The target is anti-lipopolysaccharide factor 2 from Penaeus.

Target sequence: MRPSVMITLLVLVLAAQCNAKKKGKLTKEVARHLLGHWTTKRVTFMGHSCKIEVEHRFSHWTVYHQCTFTCDHWPNITGKASSRCKLATAKESVRDFVDKAINSNLIRRIDVERWLEEQRNGSTTLT

Starting binder sequence: NLSEFEQSAIREDAMLDRILARIREKFAGRSSVSEAETIDAFRENGVKARYDPERDEFDLEPLN

Modelled complex:
């Protein structure tokens, strides 16, 4: 699952070189991790139980999704997104949650980065 | 390498696209379609639809 240290460093360098829009990188990585490991109705974020709820809507001759991401530990924050692609909408709802939580000082950016690093270190070592 | 959620979401979107295409074809050329006609069209395709008057939209039953 995790790339080698050499591959990880190369990817980070390339991302920095191509990065014209820096906002949201951290939230994007959180969303990728949580949805990439989603095998049940609940996921664990920073040691806390969270869920994604999806509604399907039809209007103006199109079907679109509305997603909310919530965590029991932070009941005052709701991550929300709406689009025609279910996977992208779910990812954006997670990103919206994390962004709101950081901007509200309920969690610190450094703590999210530490949690992500712990998730990586919990993976099988590279071959 | 895709999680169950990711695989299910991709399949669901493909299914909804096929259903939407069939519904659009059924009502091609219509200037308006009633609430009942819309609900019936989704039912013919195995989807329960319910009108939400507060949002002026239809809620569709989750497919998975």
């Amino acid at each position: 699952m995790r790339p080698s240290v050499m591959i990880t460093l190369l990817v980070l360098v390339l991302a920095a070189q191509c990065n014209a829009k820096k906002k949201g990188k951290l939230t994007k990585e959180v969303a990728r991790h949580l949805l990439g490991h989603w095998t049940t109705k609940r996921v664990t974020f920073m040691g806390h139980s969270c869920k994604i709820e999806v509604e399907h809507r039809f209007s103006h001759w199109t079907v679109y999704h509305q997603c909310t991401f919530t965590c029991d530990h932070w009941p005052n924050i709701t991550g929300k997104a709406s689009s025609r692609c279910k996977l992208a909408t779910a990812k954006e709802s997670v990103r919206d949650f994390v962004d709101k939580a950081i901007n509200s000082n309920l969690i610190r950016r450094i703590d999210v980065e530490r949690w992500l690093e712990e998730q990586r270190n919990g993976s099988t070592t590279l071959t | 390498n895709l999680s169950e959620f990711e695989q299910s979401a991709i399949r669901e979107d493909a299914m909804l696209d096929r259903i939407l295409a069939r519904i659009r074809e059924k009502f091609a050329g219509r200037s308006s379609v009633s609430e009942a006609e819309t609900i019936d069209a989704f039912r013919e395709n195995g989807v329960k639809a319910r009108y939400d008057p507060e949002r002026d939209e239809f809620d569709l039953e989750p497919l998975n």

Every structure and outcome here reflects a computer model's view of the interface, and none is a lab measurement.

Step 1. The binder's Glu6, in its first helix, rests against the target's Leu35 and Leu87. If I dropped the swap Glu6 to Asp from the panel, would I miss a better binder?

Prediction: No, binding declines, and the model cannot place the variant reliably. Asp keeps the charge but is one carbon shorter, so it may offer the leucines too little nonpolar surface. The starting design remains the current lead.

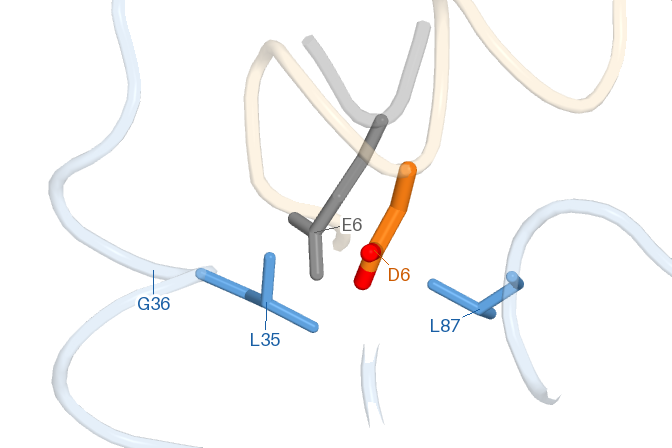
Glu6 to Asp near the target's Leu35 and Leu87, with the old side chain gray, the new one orange and target residues blue. The close-ups each come from a single predicted structure, whose polar contacts are dashed; the discussion ignores those that don't recur across predictions.

Step 2. Asp13, in the same helix, hydrogen-bonds to the target's His65 and the backbone of Lys86, and also leans on Lys86. What does Asp13 to Glu do to affinity?

Prediction: It probably lowers it, and no dependable pose emerges. The extra carbon may push the carboxylate past its hydrogen-bonding partners. Asp13 stays.

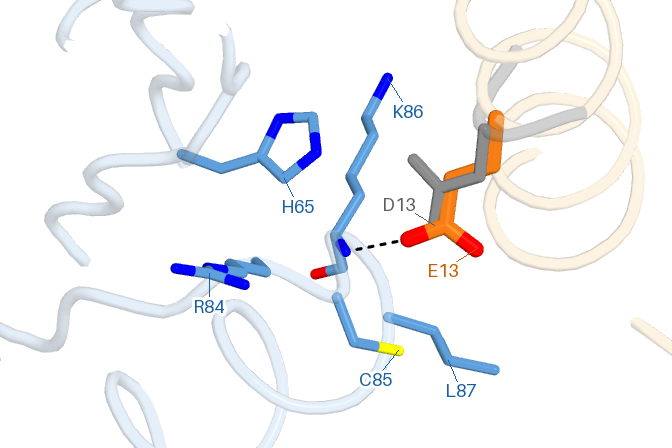
Asp13 to Glu beside the target's His65 and Lys86.

Step 3. Consider Ser3 to Pro, Phe5 to Glu and Leu60 to Lys together. Ser3, in the opening loop, hydrogen-bonds to the backbone of the target's Leu35. Phe5, in the first helix, contacts the target's Leu35, Trp38, Lys86, Leu87 and Ala90. Leu60, in the second strand, pairs backbones with the target's His56 and lies against His56, Arg57, Phe58 and Val63. Is binding raised, lowered or preserved?

Prediction: Sharply lowered, with no trustworthy pose, so the trio is discarded. Putting charges into largely greasy sites is a plausible cause, though the swaps cannot be judged separately.

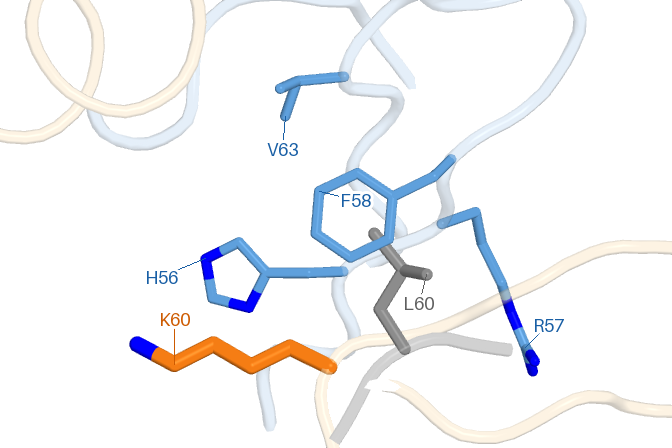
Leu60 to Lys among the target's His56, Arg57, Phe58 and Val63.

Step 4. Along the first helix, Phe5 sits by the target's Leu35 and Trp38, Ala9 touches Lys86 and Leu87, and Glu12 forms a salt bridge with Lys86. Do Phe5 to Arg, Ala9 to Ile and Glu12 to Leu make the association less stable?

Prediction: Yes, much less, and the binder's placement becomes uncertain. Arg may suit the nonpolar patch poorly and Ile may crowd the helix, but neither is tested alone. None is kept.

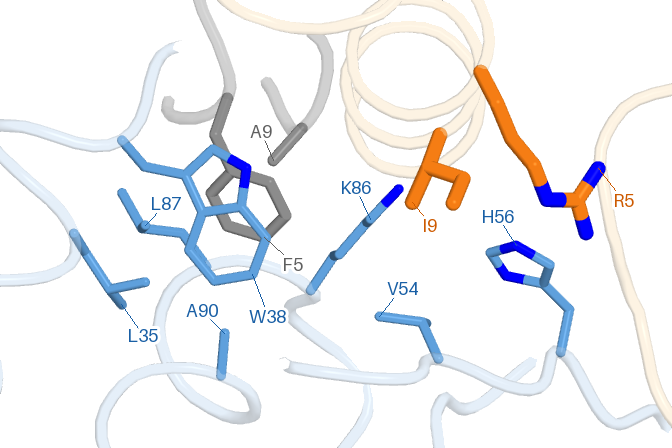
Phe5 to Arg and Ala9 to Ile, overlaid on the earlier pose near the target's Leu35, Trp38, Lys86 and Leu87.

Step 5. Leu16, in the first helix, only grazes the target's His56, Val63 and His65. Can you say what Leu16 to Phe does to the interaction?

Prediction: It tightens it greatly. Phe16 now sits firmly against those same residues, suggesting that the broad ring fills space Leu left open. The binder's Glu12 stops packing against Lys86, but this variant becomes the current lead.

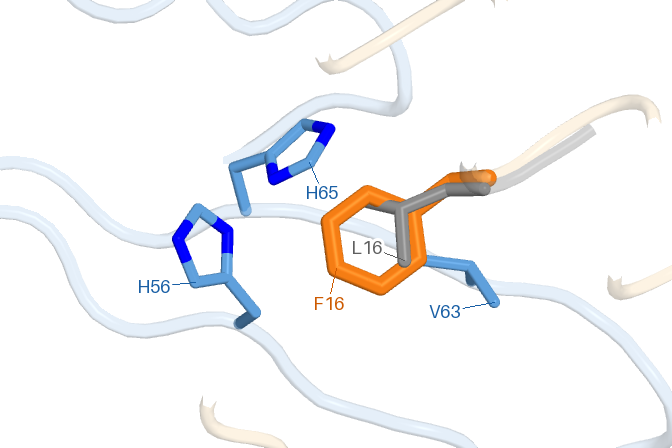
Leu16 to Phe beside the target's His56, Val63 and His65.

Step 6. In the current lead, Glu12 hydrogen-bonds to the target's His56 and keeps its salt bridge with Lys86. Would skipping Glu12 to Thr mean missing a better binder?

Prediction: Yes, it binds better. Thr12 gives up those polar links and nestles against Lys86. Elsewhere, the binder's Ile23 reaches the target's Trp61, and its Glu57 gains a hydrogen bond to Ser59. An exposed salt bridge may be worth less here than a compact fit. Thr12 is carried forward.

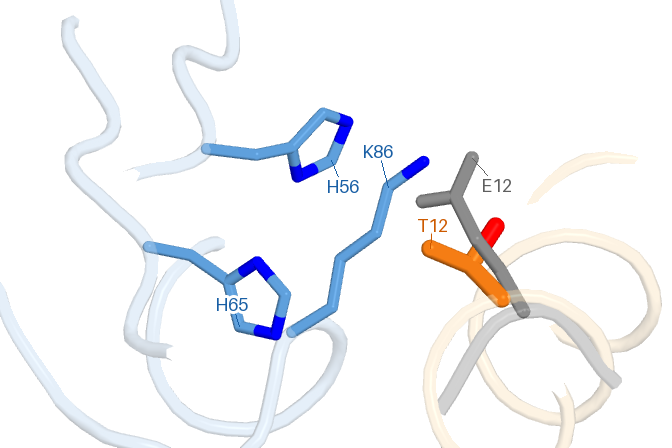
Glu12 to Thr near the target's His56, His65 and Lys86.

Step 7. Asp59, in the second strand, forms a salt bridge with the target's Arg57. What does Asp59 to Glu do to affinity?

Prediction: Nothing meaningful. Glu59 keeps the bridge and adds packing against Arg57, while the binder's Glu57 loses its bond to Ser59. The flexible arginine can apparently meet an acid of either length. The current lead keeps Asp59.

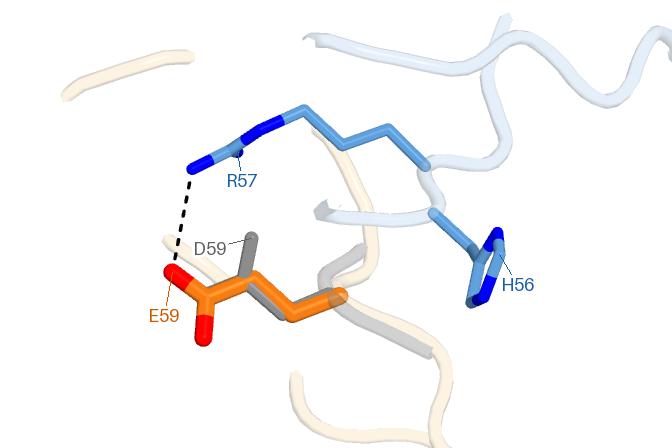
Asp59 to Glu next to the target's His56 and Arg57.

Step 8. Consider Thr38 to Ile, in the second helix, where Thr touches the target's Phe58. Does it raise, lower or preserve binding?

Prediction: It lowers it. Ile38 still touches Phe58, but the binder's Glu6 loses contact with Leu35 and its Glu57 loses the bond to Ser59. The local contacts do not explain the decline. Thr38 stays.

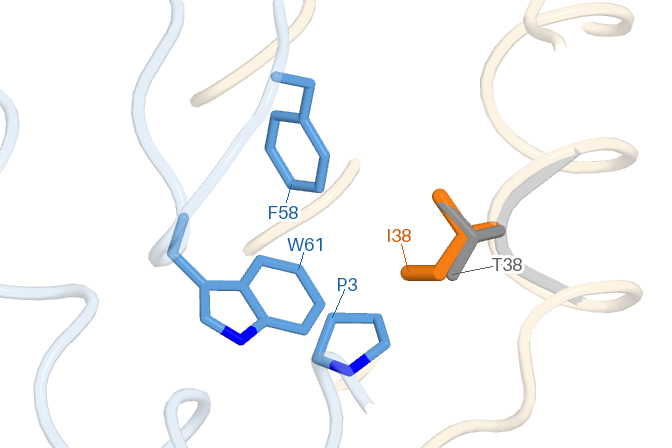
Thr38 to Ile near the target's Phe58 and Trp61, with the old binder overlaid on the new pose.

Step 9. Phe5 covers the target's Leu35, Trp38, Leu87 and Ala90 and makes a backbone hydrogen bond with Trp38. On the second strand, Glu57 and Asp59 form salt bridges with the target's Arg57, and Glu57 also bonds to Ser59 and Tyr64. Do Phe5 to Leu, Glu57 to Asp and Asp59 to Lys destabilize the association?

Prediction: Yes, severely. Leu5 reaches only Trp38, and the binder's Ser3 and Glu6 let go of Leu35. Asp57 holds the target's Arg57 and Tyr64 but loses Ser59, while Lys59 pairs with the target's Glu55 instead. Changes at both sites may contribute, and the set is dropped.

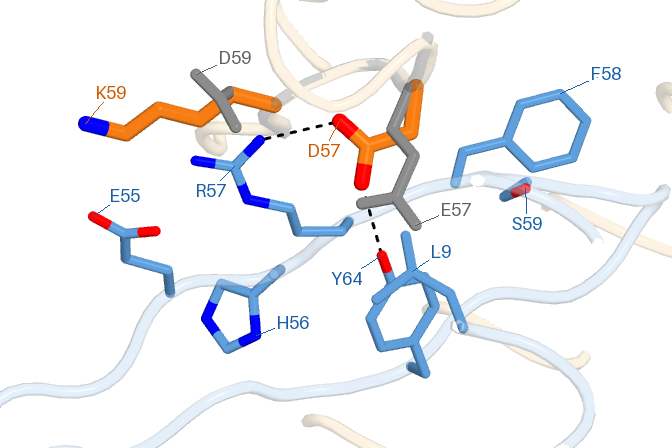
Glu57 to Asp and Asp59 to Lys near the target's Glu55, Arg57 and Tyr64, with the old binder overlaid on the new pose.

Step 10. Ser3 touches the target's Leu35 and Gly36, Glu57 engages Arg57, Ser59 and Tyr64, and Leu60 lies between His56 and Val63. What happens to the interaction with Ser3 to Pro, Glu57 to Gln and Leu60 to His?

Prediction: It loosens greatly, leaving no credible pose. The set removes a hydrogen-bond donor, neutralizes an acid and makes a greasy contact polar, any of which could matter. The current lead is unchanged.

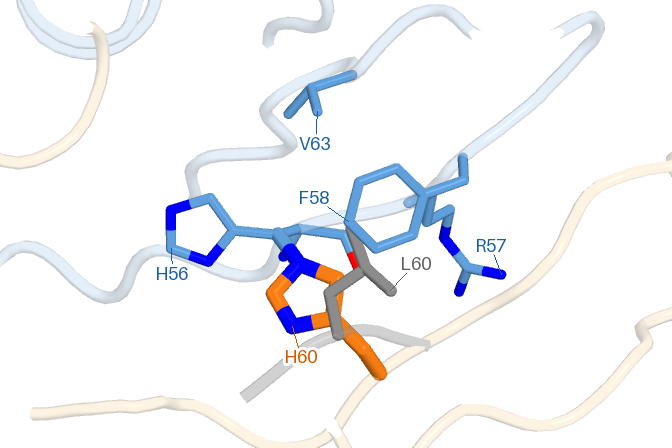
Leu60 to His among the target's His56, Arg57, Phe58 and Val63.

Step 11. Asp13 bonds to the target's His65 and Lys86 backbone and now also touches Cys85. Would leaving out Asp13 to Gly cost me a better binder?

Prediction: No, binding declines. Gly13 makes no lasting target contact, and the binder's Phe16, Ile23 and Pro62 lose touch with His65, Trp61 and His56, respectively. Together with the Glu result, this suggests that Asp has the reach and chemistry to hold the helix in position. It stays.

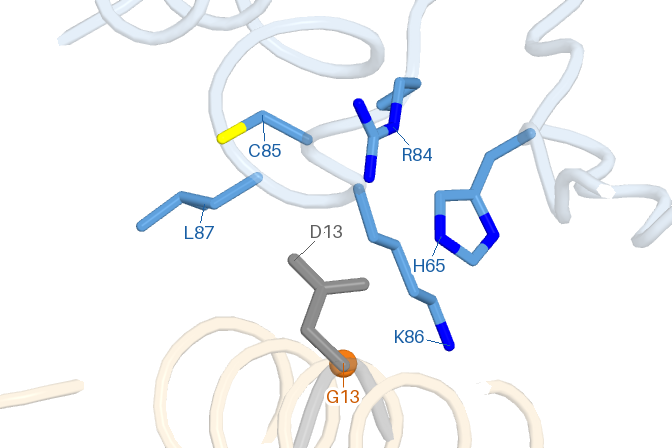
Asp13 to Gly near the target's His65, Cys85 and Lys86.

Step 12. In the first helix, Ala21 has no consistent target contact and Ile23 touches the target's Trp61. In the second strand, the binder's Phe58 pairs backbones with the target's own Phe58 and packs against it. What do Ala21 to Val, Ile23 to Met and Phe58 to His do to affinity?

Prediction: They raise it. Val21 stays clear of the target, Met23 still touches Trp61, and His58 keeps the backbone pairing without the packing. The binder's Val33 loses Trp61, and its Glu57 loses the bond to Ser59. These contacts do not account for the gain, and no single swap can take the credit. All three enter the current lead.

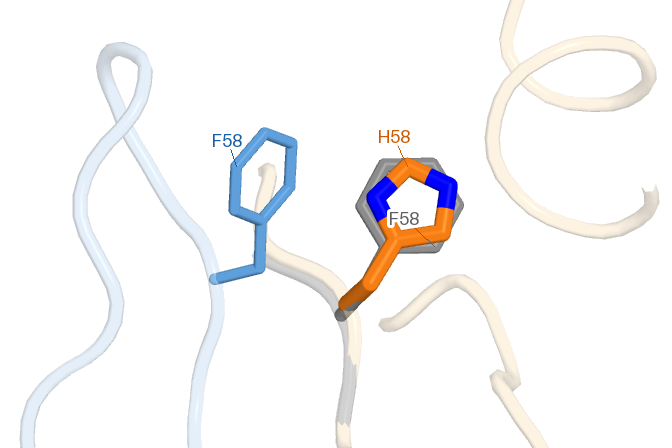
The binder's Phe58 to His, opposite the target's Phe58.

Step 13. Consider Leu20 to Asp, where the first helix lies on the target's Phe58, Thr62 and Val63. Is binding raised, lowered or preserved?

Prediction: Greatly lowered. Asp20 touches only Val63, hydrogen-bonding to its backbone. The binder's Arg24 releases Trp61 and its Glu6 releases Leu87, although Ser3, Phe5 and Val33 pick up contacts. Burying a charge on this mostly nonpolar surface likely costs more than the new bonds repay. Leu20 stays.

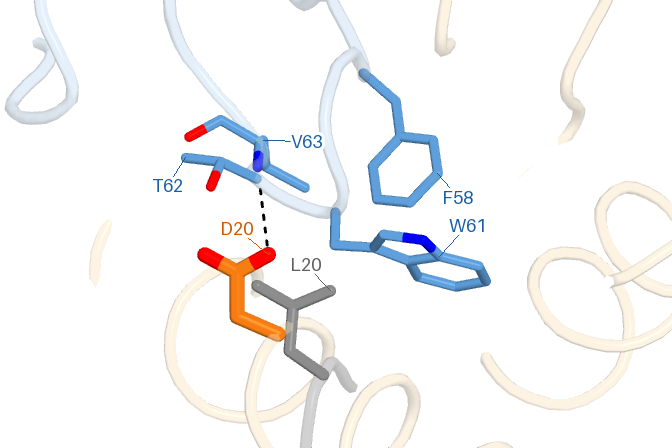
Leu20 to Asp near the target's Phe58, Thr62 and Val63.

Step 14. Glu6 rests on the target's Leu35 and Leu87, Asp13 bonds to His65 and Lys86, and Phe42, in the second helix, touches the target's Phe58. Do Glu6 to Gln, Asp13 to Trp and Phe42 to Pro make the association less stable?

Prediction: Yes, far less, and the model settles on no convincing arrangement. Trp could overfill the site Asp occupied, and Pro could disrupt the helix, but their effects are entangled. All are set aside.

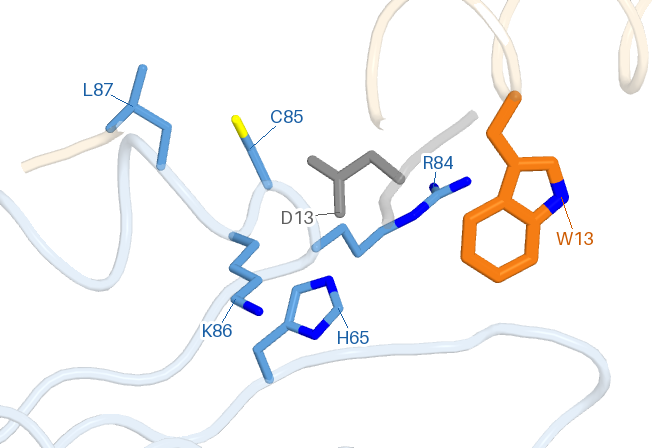
Asp13 to Trp, overlaid on the earlier pose near the target's His65, Cys85 and Lys86.

Step 15. Leu60 pairs backbones with the target's His56 and packs against His56, Arg57, Phe58 and Val63. Can you say what Leu60 to Ile does to the interaction?

Prediction: Nothing notable. Ile60 reproduces those contacts, though the binder's Pro62 slips off His56. The site seems to accept either shape of branched, nonpolar side chain. Leu60 is retained.

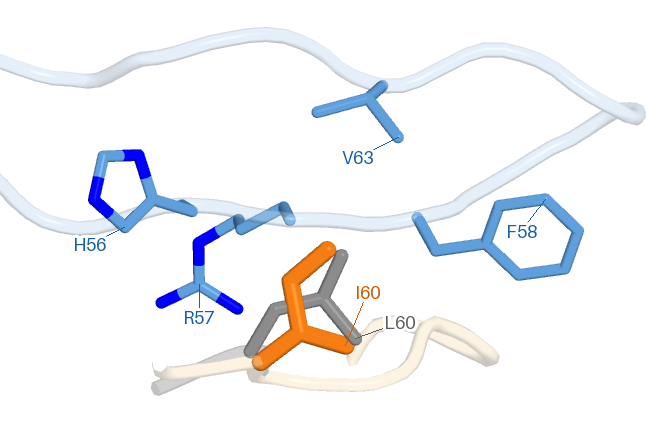
Leu60 to Ile among the target's His56, Arg57, Phe58 and Val63, with the old binder overlaid on the new pose.

Step 16. Phe5 spans the target's Leu35, Trp38, Leu87 and Ala90, and Met23 touches Trp61. Arg55, in a binder loop, bonds to the target's Gln66 and sits against the like-charged Arg57. Would passing over Phe5 to Leu, Met23 to Tyr and Arg55 to Gln mean missing a better binder?

Prediction: No, binding declines. Tyr23 adds contact with the target's Phe58 and the binder's Val33 regains Trp61, but Leu5 again reaches only Trp38. Gln55 loses Gln66 and merely brushes Arg57, while the binder's Asp59 nears the like-charged Glu55. The smaller side chain at position 5 is a suspect, though it is never tested alone. The set is not kept.

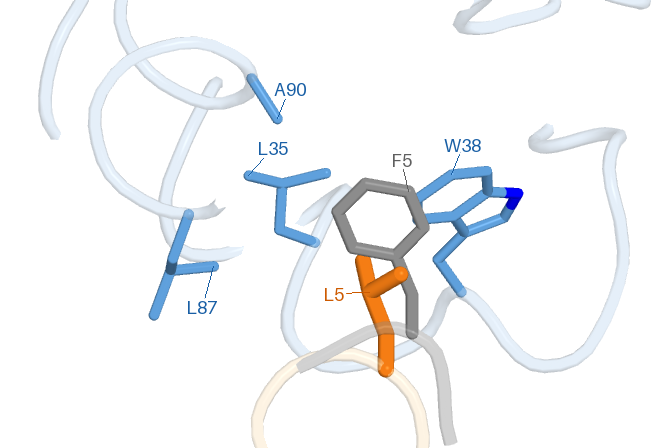
Phe5 to Leu near the target's Leu35, Trp38, Leu87 and Ala90.

Step 17. In the first helix, Glu6 touches the target's Leu35 and Leu87, Thr12 touches Lys86, and Asp13 bonds to His65 and Lys86. What do Glu6 to Asn, Thr12 to Asp and Asp13 to Ile do to affinity?

Prediction: They lower it steeply, and the pose is unreliable. This fits the earlier results for shortening Glu6 and replacing Asp13, but says little about Asp12 itself. The current lead stands.

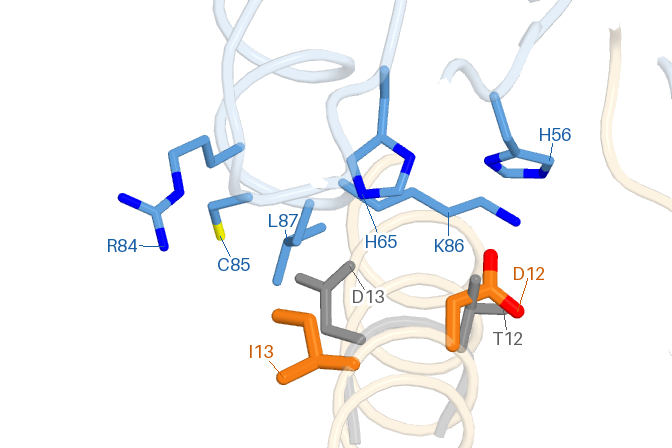
Asp13 to Ile and Thr12 to Asp, overlaid on the earlier pose near the target's His56, His65 and Lys86.

Step 18. Consider Ala9 to Gly, where the first helix meets the target's Lys86 and Leu87. Does it raise, lower or preserve binding?

Prediction: It lowers it dramatically. Gly9 has no stable contact, and the binder adopts a different pose. The methyl group may both fill a snug space and steady the helix, which Gly tends to loosen. Ala9 stays.

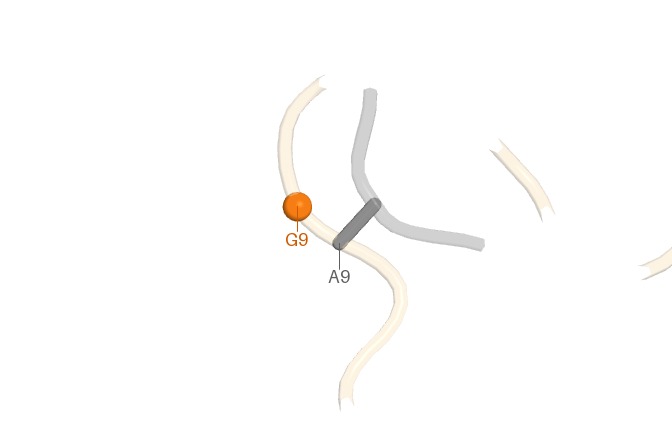
Ala9 to Gly, with the old binder overlaid on the new pose and no target residue close enough to draw.

Step 19. Arg24, in the first helix, lies against the target's Trp61 and hydrogen-bonds to its backbone. Does Arg24 to Lys make the association less stable?

Prediction: No, stability is about the same. Lys24 loses the hydrogen bond but still lies against Trp61, suggesting that contact from a long side chain is enough. Arg24 is retained.

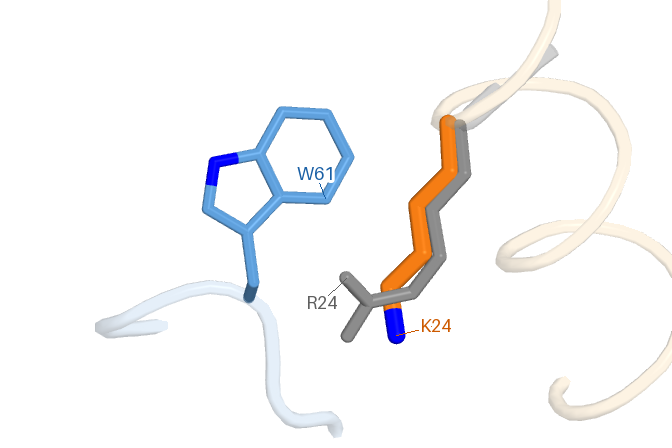
Arg24 to Lys beside the target's Trp61.

The best design overall comes from step 12 and carries Glu12 to Thr, Leu16 to Phe, Ala21 to Val, Ile23 to Met and Phe58 to His. Its interface is modelled with confidence, and it is predicted to bind far better than the starting design.

Final binder sequence: NLSEFEQSAIRTDAMFDRILVRMREKFAGRSSVSEAETIDAFRENGVKARYDPERDEHDLEPLN

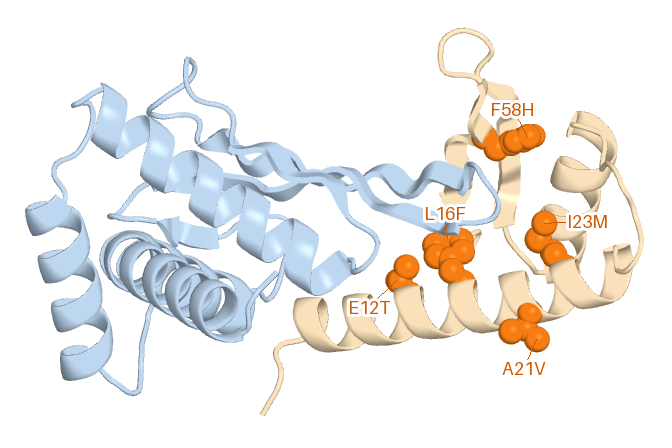
The whole final complex, with the target pale blue, the binder pale orange and side chains that differ from the start as orange spheres.

The predictions favor a binder that lays a helix across the target's nonpolar patches and pairs a strand with its backbone at His56 and Phe58. The clearest gain comes from an aromatic ring at binder position 16, against the target's His56, Val63 and His65. The same helix does best with nonpolar Leu20 over the target's Phe58 and Val63, small Ala9 against Lys86 and Leu87, and compact Thr12 by Lys86. Short, acidic Asp13 supplies hydrogen bonds to His65 and the Lys86 backbone, and Glu6 is preferred to the shorter Asp. Phe5 also looks worth keeping over the target's Leu35 and Trp38, although that evidence comes only from combined swaps.

The model is more forgiving elsewhere, accepting Leu or Ile at binder position 60, Asp or Glu at 59 facing the target's Arg57, and Arg or Lys at 24 against Trp61. It disfavors Gly at 9 or 13, Asp at 20 and Ile at 38, as well as every tested combination that puts a charged or polar side chain at 5 or 60.